# Reading an antibody interface on tyrosyl-tRNA synthetase

The target is tyrosyl-tRNA synthetase from Bacillales, the enzyme that attaches tyrosine to its tRNA; the chain shown may be one domain of it. Numbering is sequential along each chain.

Target sequence: MPQVTLSNDTTNIVEVLIETGISPSKRQAREDVNNGAIYINGERQQDVNYALAPEDKIDGEFTIIRRGKKKYFMVNYQ

Starting antibody, heavy and light variable domains: VH: QVQLQQPGAELVKPGASVKLSCKASGYDFKFSIMHWVKQRPGHGLEWIGEIFPIIGTINYNEKIQKKATLTADKSSSTAFMQLSSLTSEDSAVYYCARDENDWELNVWGAGTTVTVSS VL: DILLTQSPAILSVSPGERVSFSCRASQSVDSDLHWYQQRTNGSPRLLIKYASTLASGIPSRFSGSGSGTDFTLSINSVESEDIANYYCQQGYSDPLTFGSGTKLEIK

Predicted structure:
């Protein structure tokens, strides 16, 4: 599973997808979220204004993001 | 080294259920997707479904009759598939296979041969 | 479902010959097409991933090519240990599907 890194200051889901490189552009990130292609720890997220919360960290350490059908990423925090 | 250990054979009666195990070693079990694949004698390979243990996501092949229930025990690094309401058409070899998030099955178990005797 | 058609069903060749296996998808799978070897009484073994990438531990006589709908697995000099069934598999769309297989026989 690819591992990507996120700064502690980035919480908006669209900005998360760009900073981590999971989405190639802000436009694509917004489309992916709106179209239901983004899952946070197995749960679909369709609100482009969503901000990652402490509860989105598994064991307080990482988050699993899926883009599309099967592209999983482990998000580690700096 | 990465290994998937499956029991070699299961003999079951029609109408019964069986729970097949797949014990993983040599990698962190919960971070890989586990797939299950059916192979009948003289037939090709048929995908049953998958489970991702770290997040608990399960997907089944919706184009076949649902016989399988997938589970995983992270503490024992073991994936399970329960097959229910068995008929002779369920007699097959059942494989577990590991996927590292890229849709290719890079490690396979030796398979469990299920025989449903009528 | 994406149908994978493998042809021919049986290939019979002499040791040292080049052989090619065909897999055709009913719709584009981009490069999300993988090849497996299954020897008699064995489990499948990954040979080629993503159309052309050789899997770890696989001899260099194996190669793959193609994208979209037409894919080829090749063995540039067949050896007796290559007697097996060969399957293609797509990972592009659910459900994951396999081809019907091609049996390789060595004369």
């Amino acid at each position: 599973m690819p591992q990507v890194t996120l700064s502690n200051d980035t919480t908006n889901i669209v900005e998360v997808l760009i900073e981590t490189g999971i989405s190639p552009s802000k436009r694509q990130a917004r489309e992916d979220v709106n179209n239901g292609a983004i899952y946070i720890n197995g749960e679909r997220q369709q609100d482009v204004n969503y901000a990652l919360a402490p509860e989105d960290k598994i064991d307080g350490e990482f988050t699993i993001i899926r883009r599309g059908k099967k592209k999983y990423f482990m998000v580690n925090y700096q | 080294q990465v290994q998937l250990q499956q029991p070699g054979a299961e003999l079951v009666k029609p109408g019964a259920s069986v729970k097949l195990s797949c014990k993983a070693s040599g990698y962190d079990f919960k971070f890989s997707i586990m797939h299950w694949v059916k192979q009948r004698p003289g037939h090709g390979l048929e995908w049953i479904g998958e489970i991702f243990p770290i997040i608990g996501t399960i997907n089944y092949n919706e184009k076949i009759q649902k016989k399988a229930t997938l589970t995983a025990d992270k503490s024992s690094s073991t994936a399970f598939m329960q097959l229910s309401s068995l008929t002779s058409e369920d007699s097959a070899v059942y494989y577990c296979a590991r996927d590292e998030n890229d849709w290719e099955l890079n490690v396979w178990g030796a398979g469990t041969t299920v025989t449903v005797s009528s | 479902d994406i149908l994978l058609t493998q042809s021919p069903a049986i290939l019979s060749v002499s040791p040292g010959e080049r052989v090619s296996f065909s897999c055709r998808a009913s719709q584009s799978v981009d490069s999300d097409l993988h090849w497996y070897q299954q020897r008699t009484n064995g489990s499948p073994r990954l040979l080629i991933k993503y159309a052309s990438t050789l899997a770890s531990g696989i001899p260099s006589r194996f190669s793959g090519s193609g994208s979209g709908t037409d894919f080829t697995l090749s063995i540039n000099s067949v050896e007796s240990e290559d007697i097996a069934n060969y399957y293609c598999q797509q990972g592009y769309s659910d459900p994951l599907t396999f081809g019907s297989g091609t049996k390789l026989e060595i004369k």

## The site and the starting contacts

Where does the antibody sit? The starting design leans on a mostly nonpolar patch of the target: M1, I58 and F62 in loops, and I64, Y72 and M74 in strands. Target N41 and K70 add polar and charged edges.

Which antibody residues meet it? All are on the heavy chain. In CDR-H1, F31 touches target M1, F62 and M74, while I33 touches Y72. In CDR-H2, F52 meets M1 and Y72, I54 meets I58 and F62, and I55 meets N41, I64 and Y72. In CDR-H3, N101 contacts Y72 and hydrogen-bonds to its backbone, and W103 lies against K70.

How far can the results be trusted? Structures and binding effects alike are computed, plausible perhaps, but never measured. Each mutant below is compared with the reference, meaning the best design so far.

## Heavy CDR-H1 and CDR-H2

What do two aromatic edits in heavy CDR-H2 do, E to Y at position 50 and I to F at position 54? Predicted affinity falls sharply, and the reference stays. Heavy E50 had no steady target contact, whereas heavy I54 sat against target I58 and F62. The mutant has no reliable modelled placement, so its contacts cannot explain the fall or divide it between the edits.

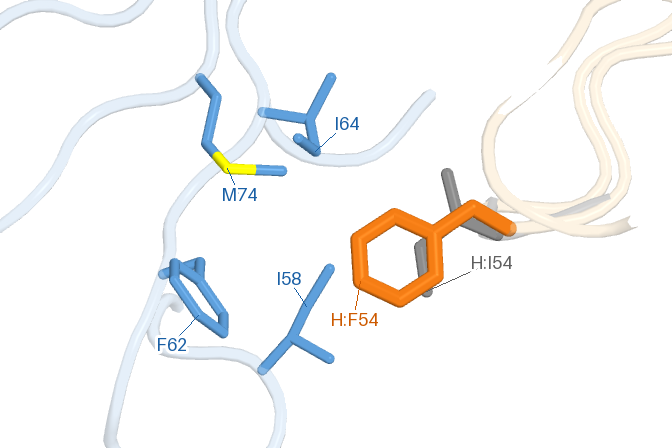
Heavy I to F at position 54, with the old side chain in gray, the new one in orange and target I58, F62, I64 and M74 in blue. Here and below, any dashes link polar atoms that lie close in one sampled model; the discussion ignores those that don't recur across predictions.

How does heavy CDR-H1 respond to F to H at position 31 with I to R at position 33? The mutant is predicted to bind worse and is not kept. Heavy H31 still touches target M1 and M74 but loses F62. Heavy R33 keeps Y72 and adds a side-chain hydrogen bond to the backbone of K70, and heavy D102 gains a salt bridge with K70. Meanwhile heavy N101 loses its contacts with Y72. One likely factor is that histidine, more polar than phenylalanine, suits the nonpolar patch less well.

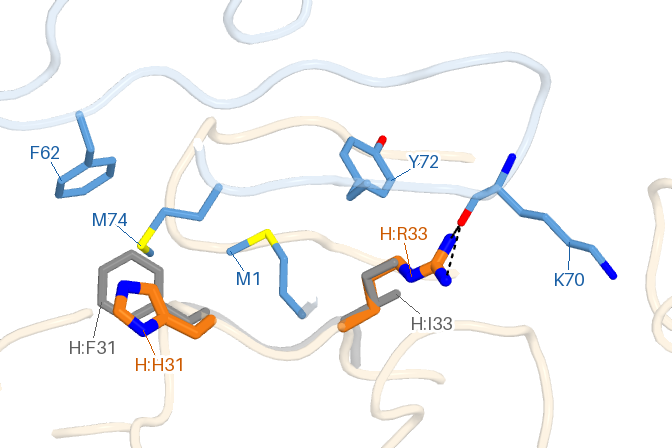
Heavy F to H at position 31 and I to R at position 33, with target M1, F62, K70, Y72 and M74.

What if the side chains change only in size, with I to V at position 33 in heavy CDR-H1 and F to W at position 52 in heavy CDR-H2? The predicted effect is strongly negative, so the reference is unchanged. Before, heavy I33 touched target Y72, and heavy F52 touched M1 and Y72. No trustworthy arrangement replaces those contacts, and the cause stays open.

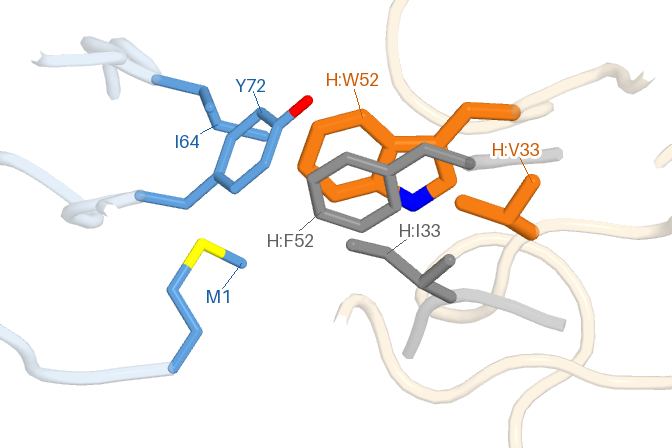
Heavy F to W at position 52 and I to V at position 33, with target M1, I64 and Y72.

Can heavy CDR-H2 take I to R at position 55 and N to Y at position 59? Predicted affinity drops by a large margin, and neither edit is carried forward. Heavy I55 had touched target N41, I64 and Y72; heavy N59 had no steady contact. The new pose is too uncertain to read, but a charged arginine is probably a poor stand-in for isoleucine beside I64.

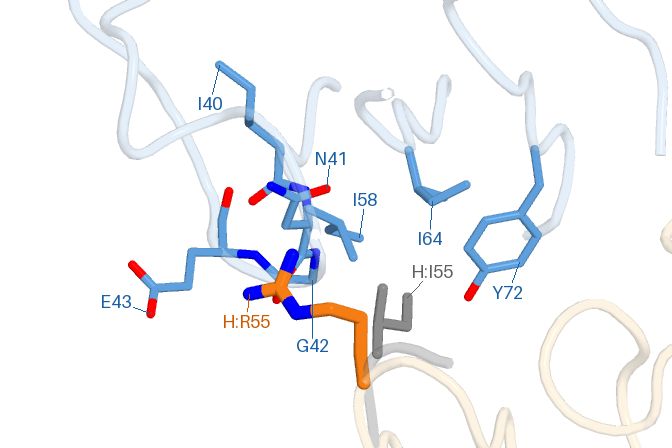
Heavy I to R at position 55, laid onto the earlier design's pose, with target I40, N41, G42, E43, I58, I64 and Y72.

## Heavy CDR-H3 and its neighbours

What happens when heavy CDR-H3 is trimmed, N to G at position 101 and W to S at position 103? This mutant is predicted to bind worse, and the reference stands. Heavy G101 and S103 keep only faint contact around target K70 to Y72, in place of asparagine's hydrogen bond and tryptophan's broad surface. Heavy E100 gains a backbone hydrogen bond with M1, and light D32 and D94 form salt bridges with K71 and K70. These gains seem not to make up for the lost side chains.

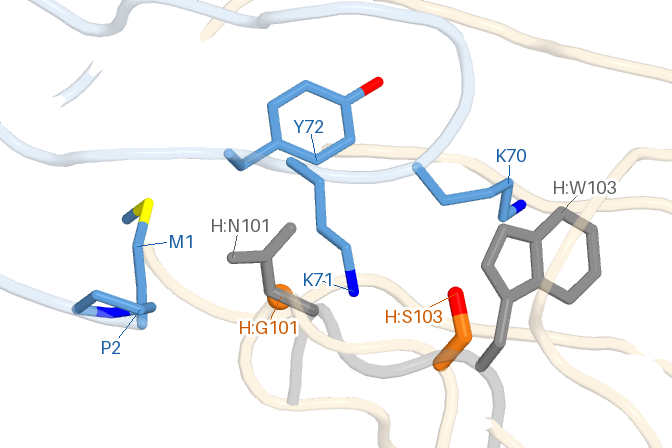
Heavy N to G at position 101 and W to S at position 103, with target M1, P2, K70, K71 and Y72.

And smaller side chains in heavy CDR-H2, F to S at position 52 with I to V at position 54? Predicted affinity stays about level, so the reference is retained. Heavy S52 keeps target Y72 but gives up M1; heavy V54 trades I58 for I64 while holding F62. The backbones of heavy F31 and E100 now hydrogen-bond with M1, and heavy N101 shifts from touching Y72 to touching P2. Losses and gains may roughly cancel.

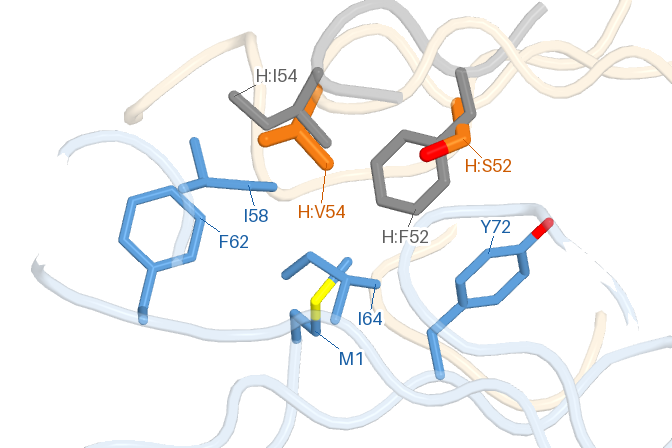
Heavy I to V at position 54 and F to S at position 52, with target M1, I58, F62, I64 and Y72.

What follows from F to L at position 31 in heavy CDR-H1 and N to M at position 101 in heavy CDR-H3? The mutant is predicted to bind better, and it becomes the reference. Heavy L31 keeps target F62 and M74 but not M1, which heavy M101 now touches along with Y72. The asparagine's hydrogen bond is gone, as is heavy I33's contact with Y72, while light D94 gains a salt bridge with K70. Methionine's nonpolar side chain plausibly suits M1, though the pair cannot be separated.

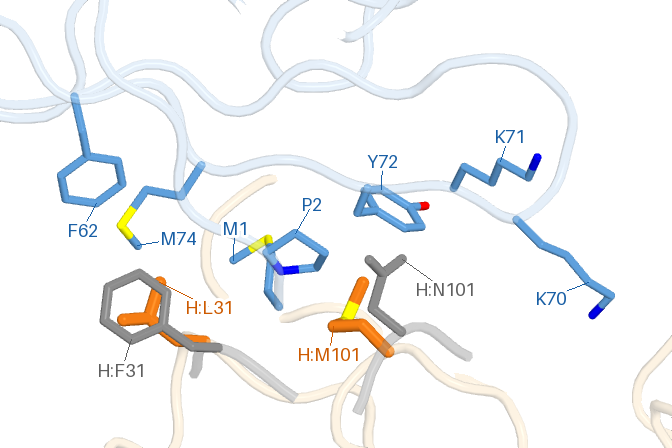
Heavy N to M at position 101 and F to L at position 31, with target M1, P2, F62, K70, K71, Y72 and M74.

## Heavy CDR-H2 and the light-chain edge

Does it matter if F goes to I at position 52 in heavy CDR-H2 while D goes to E at position 94 in light CDR-L3? By prediction, hardly: affinity is about unchanged, and the reference remains. Heavy I52 still touches target Y72 but not M1. Light E94 loses the salt bridge with K70, and light D32 forms one instead. That swap keeps a negative charge paired with the lysine, which may be why little changes.

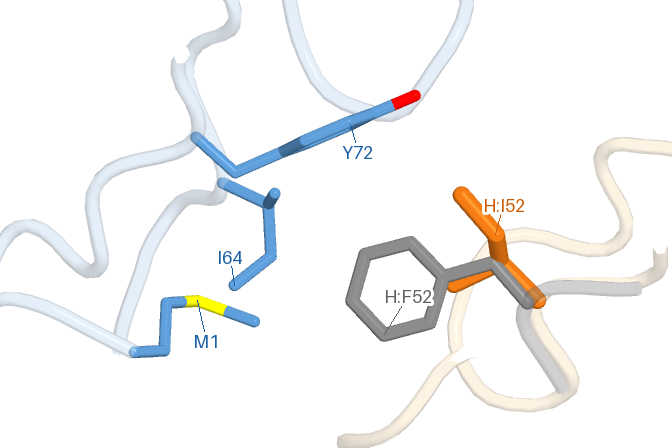
Heavy F to I at position 52, with target M1, I64 and Y72.

What does a larger side chain do in heavy CDR-H2, I to F at position 55, alongside S to D at position 93 in light CDR-L3? The predicted effect is close to neutral, so the reference is not replaced. Heavy F55 keeps target N41 and I64 and adds G42 and I58. Against that, heavy F52 loses M1, and heavy I54 moves from F62 to I64. Light position 93 only grazes K70 either way. The wider reach of phenylalanine is probably offset by its neighbours' shifts.

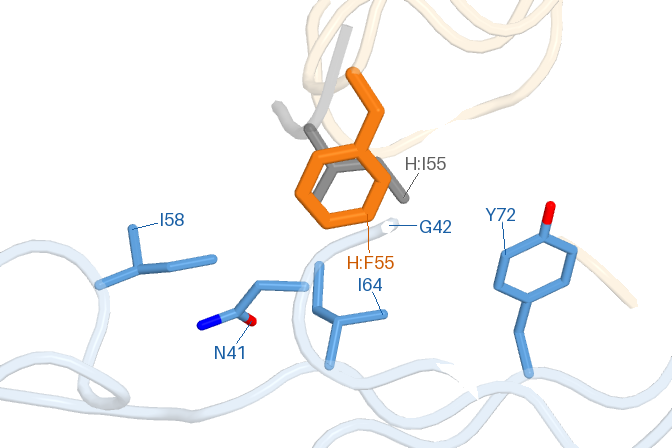
Heavy I to F at position 55, with target N41, G42, I58, I64 and Y72.

How does the interface take two polar edits, I to S at position 55 in heavy CDR-H2 and M to E at position 101 in heavy CDR-H3? Predicted affinity falls heavily, and both are dropped. The reference has heavy I55 on target N41 and I64, and heavy M101 on M1 and Y72. The mutant's pose is not dependable, but both edits put polar or charged groups where nonpolar ones had been, a likely handicap.

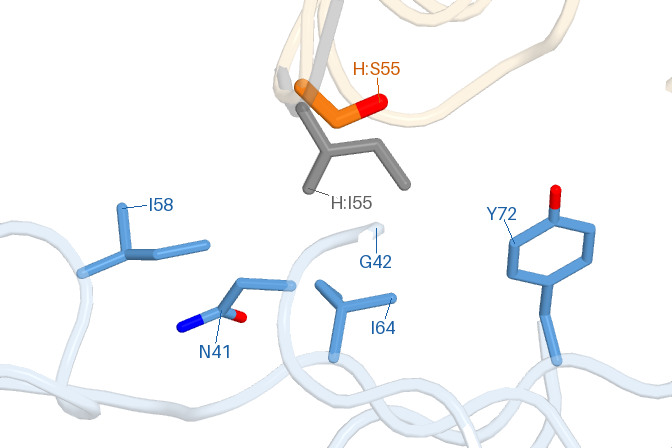
Heavy I to S at position 55, laid onto the earlier design's pose, with target N41, G42, I58, I64 and Y72.

What about E to Y at position 50, now on the updated reference, with G to I at position 91 in light CDR-L3? Predicted affinity rises, and this mutant becomes the reference. Heavy E50 had made no steady contact; heavy Y50 hydrogen-bonds to target Y72. Light position 91 stays at the fringe of K70 before and after. The new hydrogen bond is a reasonable explanation, but the light-chain edit has not been tested apart. The same tyrosine came with a large predicted loss earlier, beside F54 and in a different background.

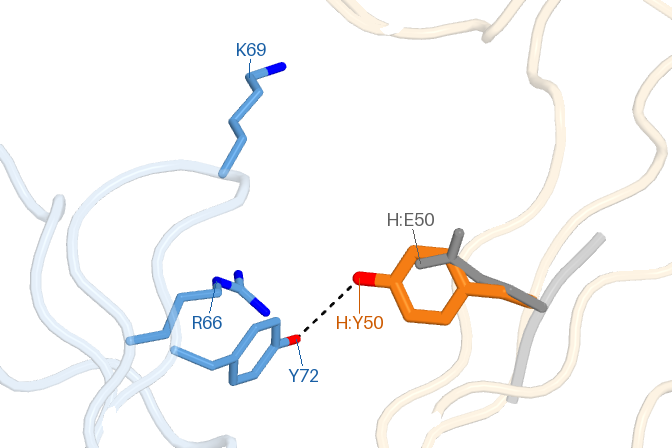
Heavy E to Y at position 50, with target R66, K69 and Y72.

## Heavy W103 and the tip of CDR-H1

What does W to G at position 103 in heavy CDR-H3 do, together with S to N at position 93 in light CDR-L3? The mutant is predicted to bind far worse, and the reference holds. Heavy W103 had touched target K70 and Y72 and hydrogen-bonded to the backbone of K70; heavy G103 has no steady contact. Light S93 had only a marginal touch on K70, and N93 loses even that. Glycine has no side chain to replace tryptophan's, which probably accounts for much of the fall.

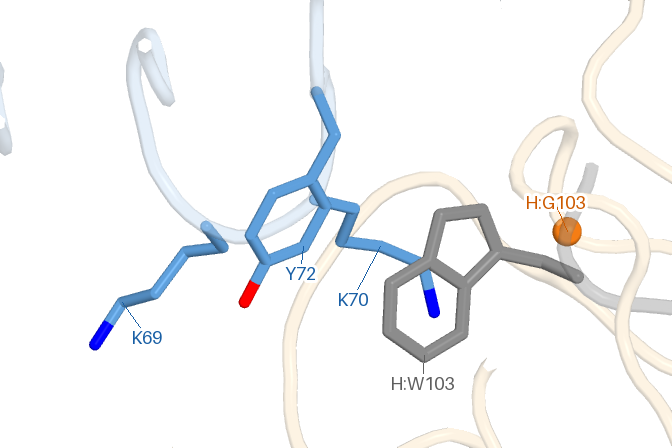
Heavy W to G at position 103, with target K69, K70 and Y72.

Now L to P at position 31 in heavy CDR-H1 and L to M at position 96 in light CDR-L3: what changes? Predicted affinity goes up, and the mutant is the new reference. Heavy P31 keeps target F62 and M74 and adds M1 and I64. Nearby, heavy I55 gains G42, and heavy M101 gains P2 and I64. Light position 96 stays on the margin of K70. Compact, nonpolar proline appears to suit this patch, though the light edit may contribute.

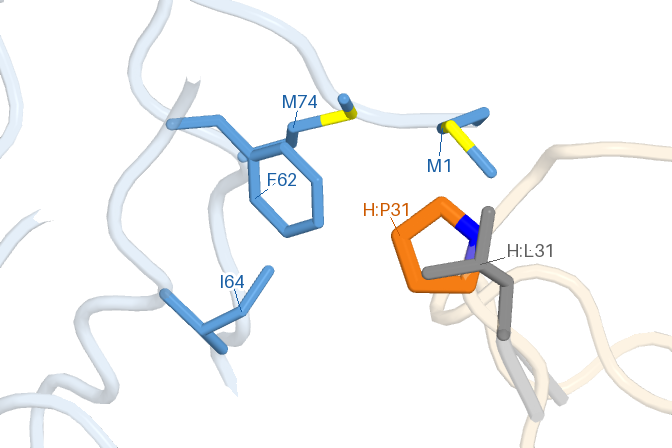
Heavy L to P at position 31, with target M1, F62, I64 and M74.

## The heavy-chain centre

Can polar side chains serve at K to T, position 30 in heavy CDR-H1, and I to Q, position 55 in heavy CDR-H2? The predicted effect is strongly negative, and the reference stays. Heavy K30 had touched target M1, and heavy I55 had touched N41, G42 and I64. With no dependable pose, the contacts settle little; glutamine's polarity beside I64 is one plausible problem.

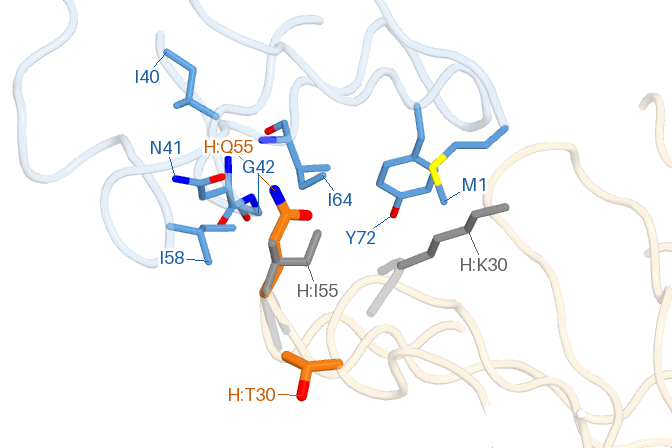
Heavy I to Q at position 55 and K to T at position 30, laid onto the earlier design's pose, with target M1, I40, N41, G42, I58, I64 and Y72.

And a milder edit there, I to V at position 55, with I to Q at position 91 in light CDR-L3? This mutant is predicted to bind worse and is set aside. Heavy V55 keeps target N41 and I64 but loses G42, as might be expected of a smaller side chain. Light Q91 gains a hydrogen bond from its own backbone to K70, yet the overall prediction still declines.

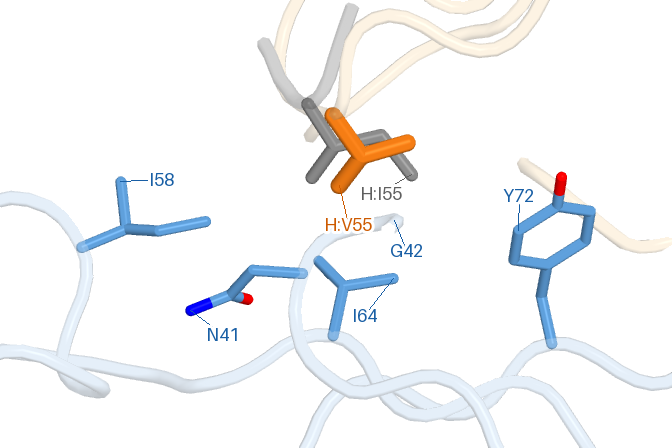
Heavy I to V at position 55, with target N41, G42, I58, I64 and Y72.

What becomes of heavy CDR-H3 with M to Y at position 101 and D to M at position 102? Predicted affinity falls steeply, leaving the reference in place. Heavy M101 had reached target M1, P2, I64, Y72 and M74; heavy Y101 keeps only M1. Heavy D102's side chain had hydrogen-bonded to the backbone of M1, while M102 merely brushes P2. Heavy F52 gains M1 as heavy P31 loses it. Methionine has no charged group to stand in for aspartate's, a probable part of the loss.

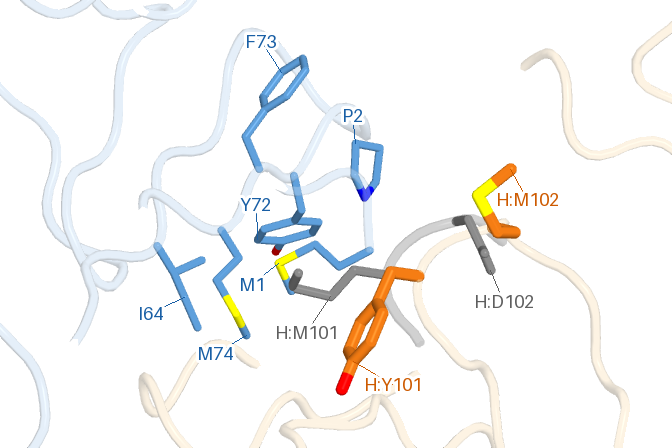
Heavy M to Y at position 101 and D to M at position 102, with target M1, P2, I64, Y72, F73 and M74.

How do P to S at position 31 in heavy CDR-H1 and I to F at position 54 in heavy CDR-H2 fare together? They are predicted to weaken binding greatly, so neither is kept. Heavy S31 loses all of proline's steady contacts, with target M1, F62, I64 and M74. Heavy F54 holds F62 and gains I64 and M74, but loses I58. Contacts from heavy I33 to Y72, I55 to G42 and M101 to P2 also vanish. Small, polar serine probably offers this nonpolar patch too little.

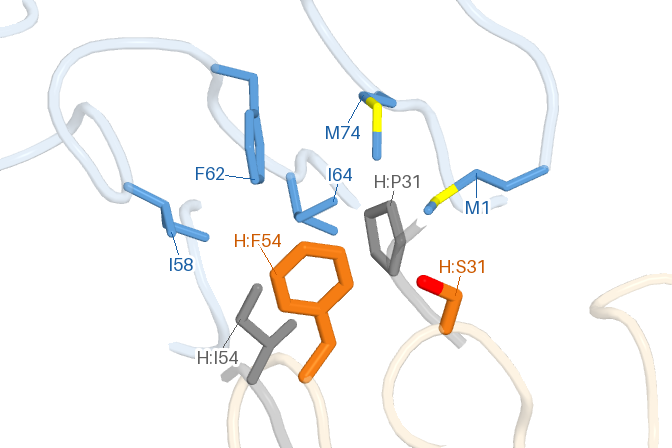
Heavy I to F at position 54 and P to S at position 31, with target M1, I58, F62, I64 and M74.

What do Y to S at position 50 in heavy CDR-H2 and D to E at position 102 in heavy CDR-H3 do? Predicted affinity drops sharply, and the reference is kept. Heavy S50 loses the hydrogen bond to target Y72, and heavy E102 loses the one to the backbone of M1. Contacts from heavy P31 to F62, I33 to Y72 and F52 to I64 go too. Glutamate keeps aspartate's charge but is longer, so length may matter here.

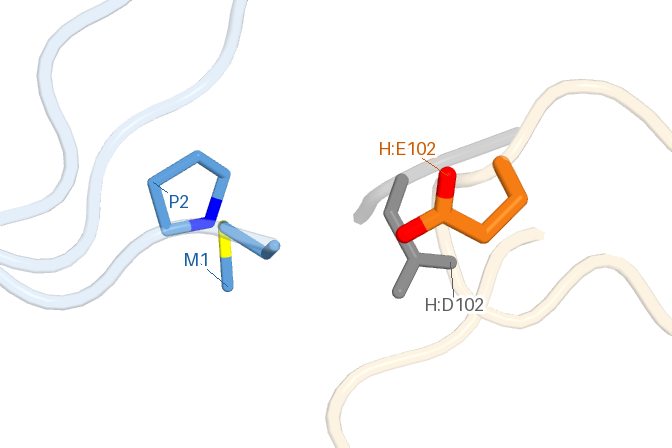
Heavy D to E at position 102, with target M1 and P2.

## The best design and what this target wants

Which design ends up ahead? It is the one carrying heavy P31, Y50 and M101 with light I91 and M96, and its predicted affinity is far above the starting design's.

Final antibody, heavy and light variable domains: VH: QVQLQQPGAELVKPGASVKLSCKASGYDFKPSIMHWVKQRPGHGLEWIGYIFPIIGTINYNEKIQKKATLTADKSSSTAFMQLSSLTSEDSAVYYCARDEMDWELNVWGAGTTVTVSS VL: DILLTQSPAILSVSPGERVSFSCRASQSVDSDLHWYQQRTNGSPRLLIKYASTLASGIPSRFSGSGSGTDFTLSINSVESEDIANYYCQQIYSDPMTFGSGTKLEIK

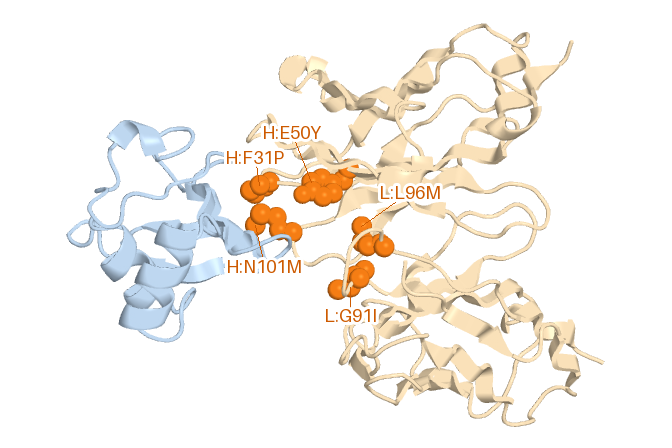
The whole final complex, with the target in pale blue, the binder in pale orange and the side chains that differ from the start as orange spheres.

What do the predictions favor? Edits always came in pairs, so each lesson about a single position is tentative.

The heavy chain carries most of the interface, and its centre calls for nonpolar side chains. At position 31, leucine and then proline came with gains, histidine and serine with losses. Position 101 favors methionine, which reaches M1, P2, I64, Y72 and M74; glycine, glutamate and tyrosine all came with losses. Position 55 wants isoleucine or possibly phenylalanine: valine came with a decline, and arginine, serine and glutamine with large ones. At position 54, isoleucine or valine looks safe, while phenylalanine twice accompanied a large fall. Isoleucine is also the best choice seen at position 33. Position 52 is more forgiving, since serine and isoleucine both left the prediction about level, though tryptophan came with a large loss.

Polar groups seem to help at specific places. Tyrosine at position 50 can hydrogen-bond to Y72, but its value may depend on the surrounding design. Aspartate at position 102 hydrogen-bonds to the backbone of M1, and neither methionine nor glutamate replaced it well. Tryptophan at position 103 covers K70 and Y72, and cutting it back to serine or glycine came with losses.

On the light chain, an acidic residue near K70 is sensible, and either D94 or D32 can supply it. The benefit of I91 and M96 remains unproven, because both arrived beside heavy-chain edits. What to avoid, above all, is putting polar or charged side chains against the nonpolar patch, or trimming away the large side chains of heavy CDR-H3.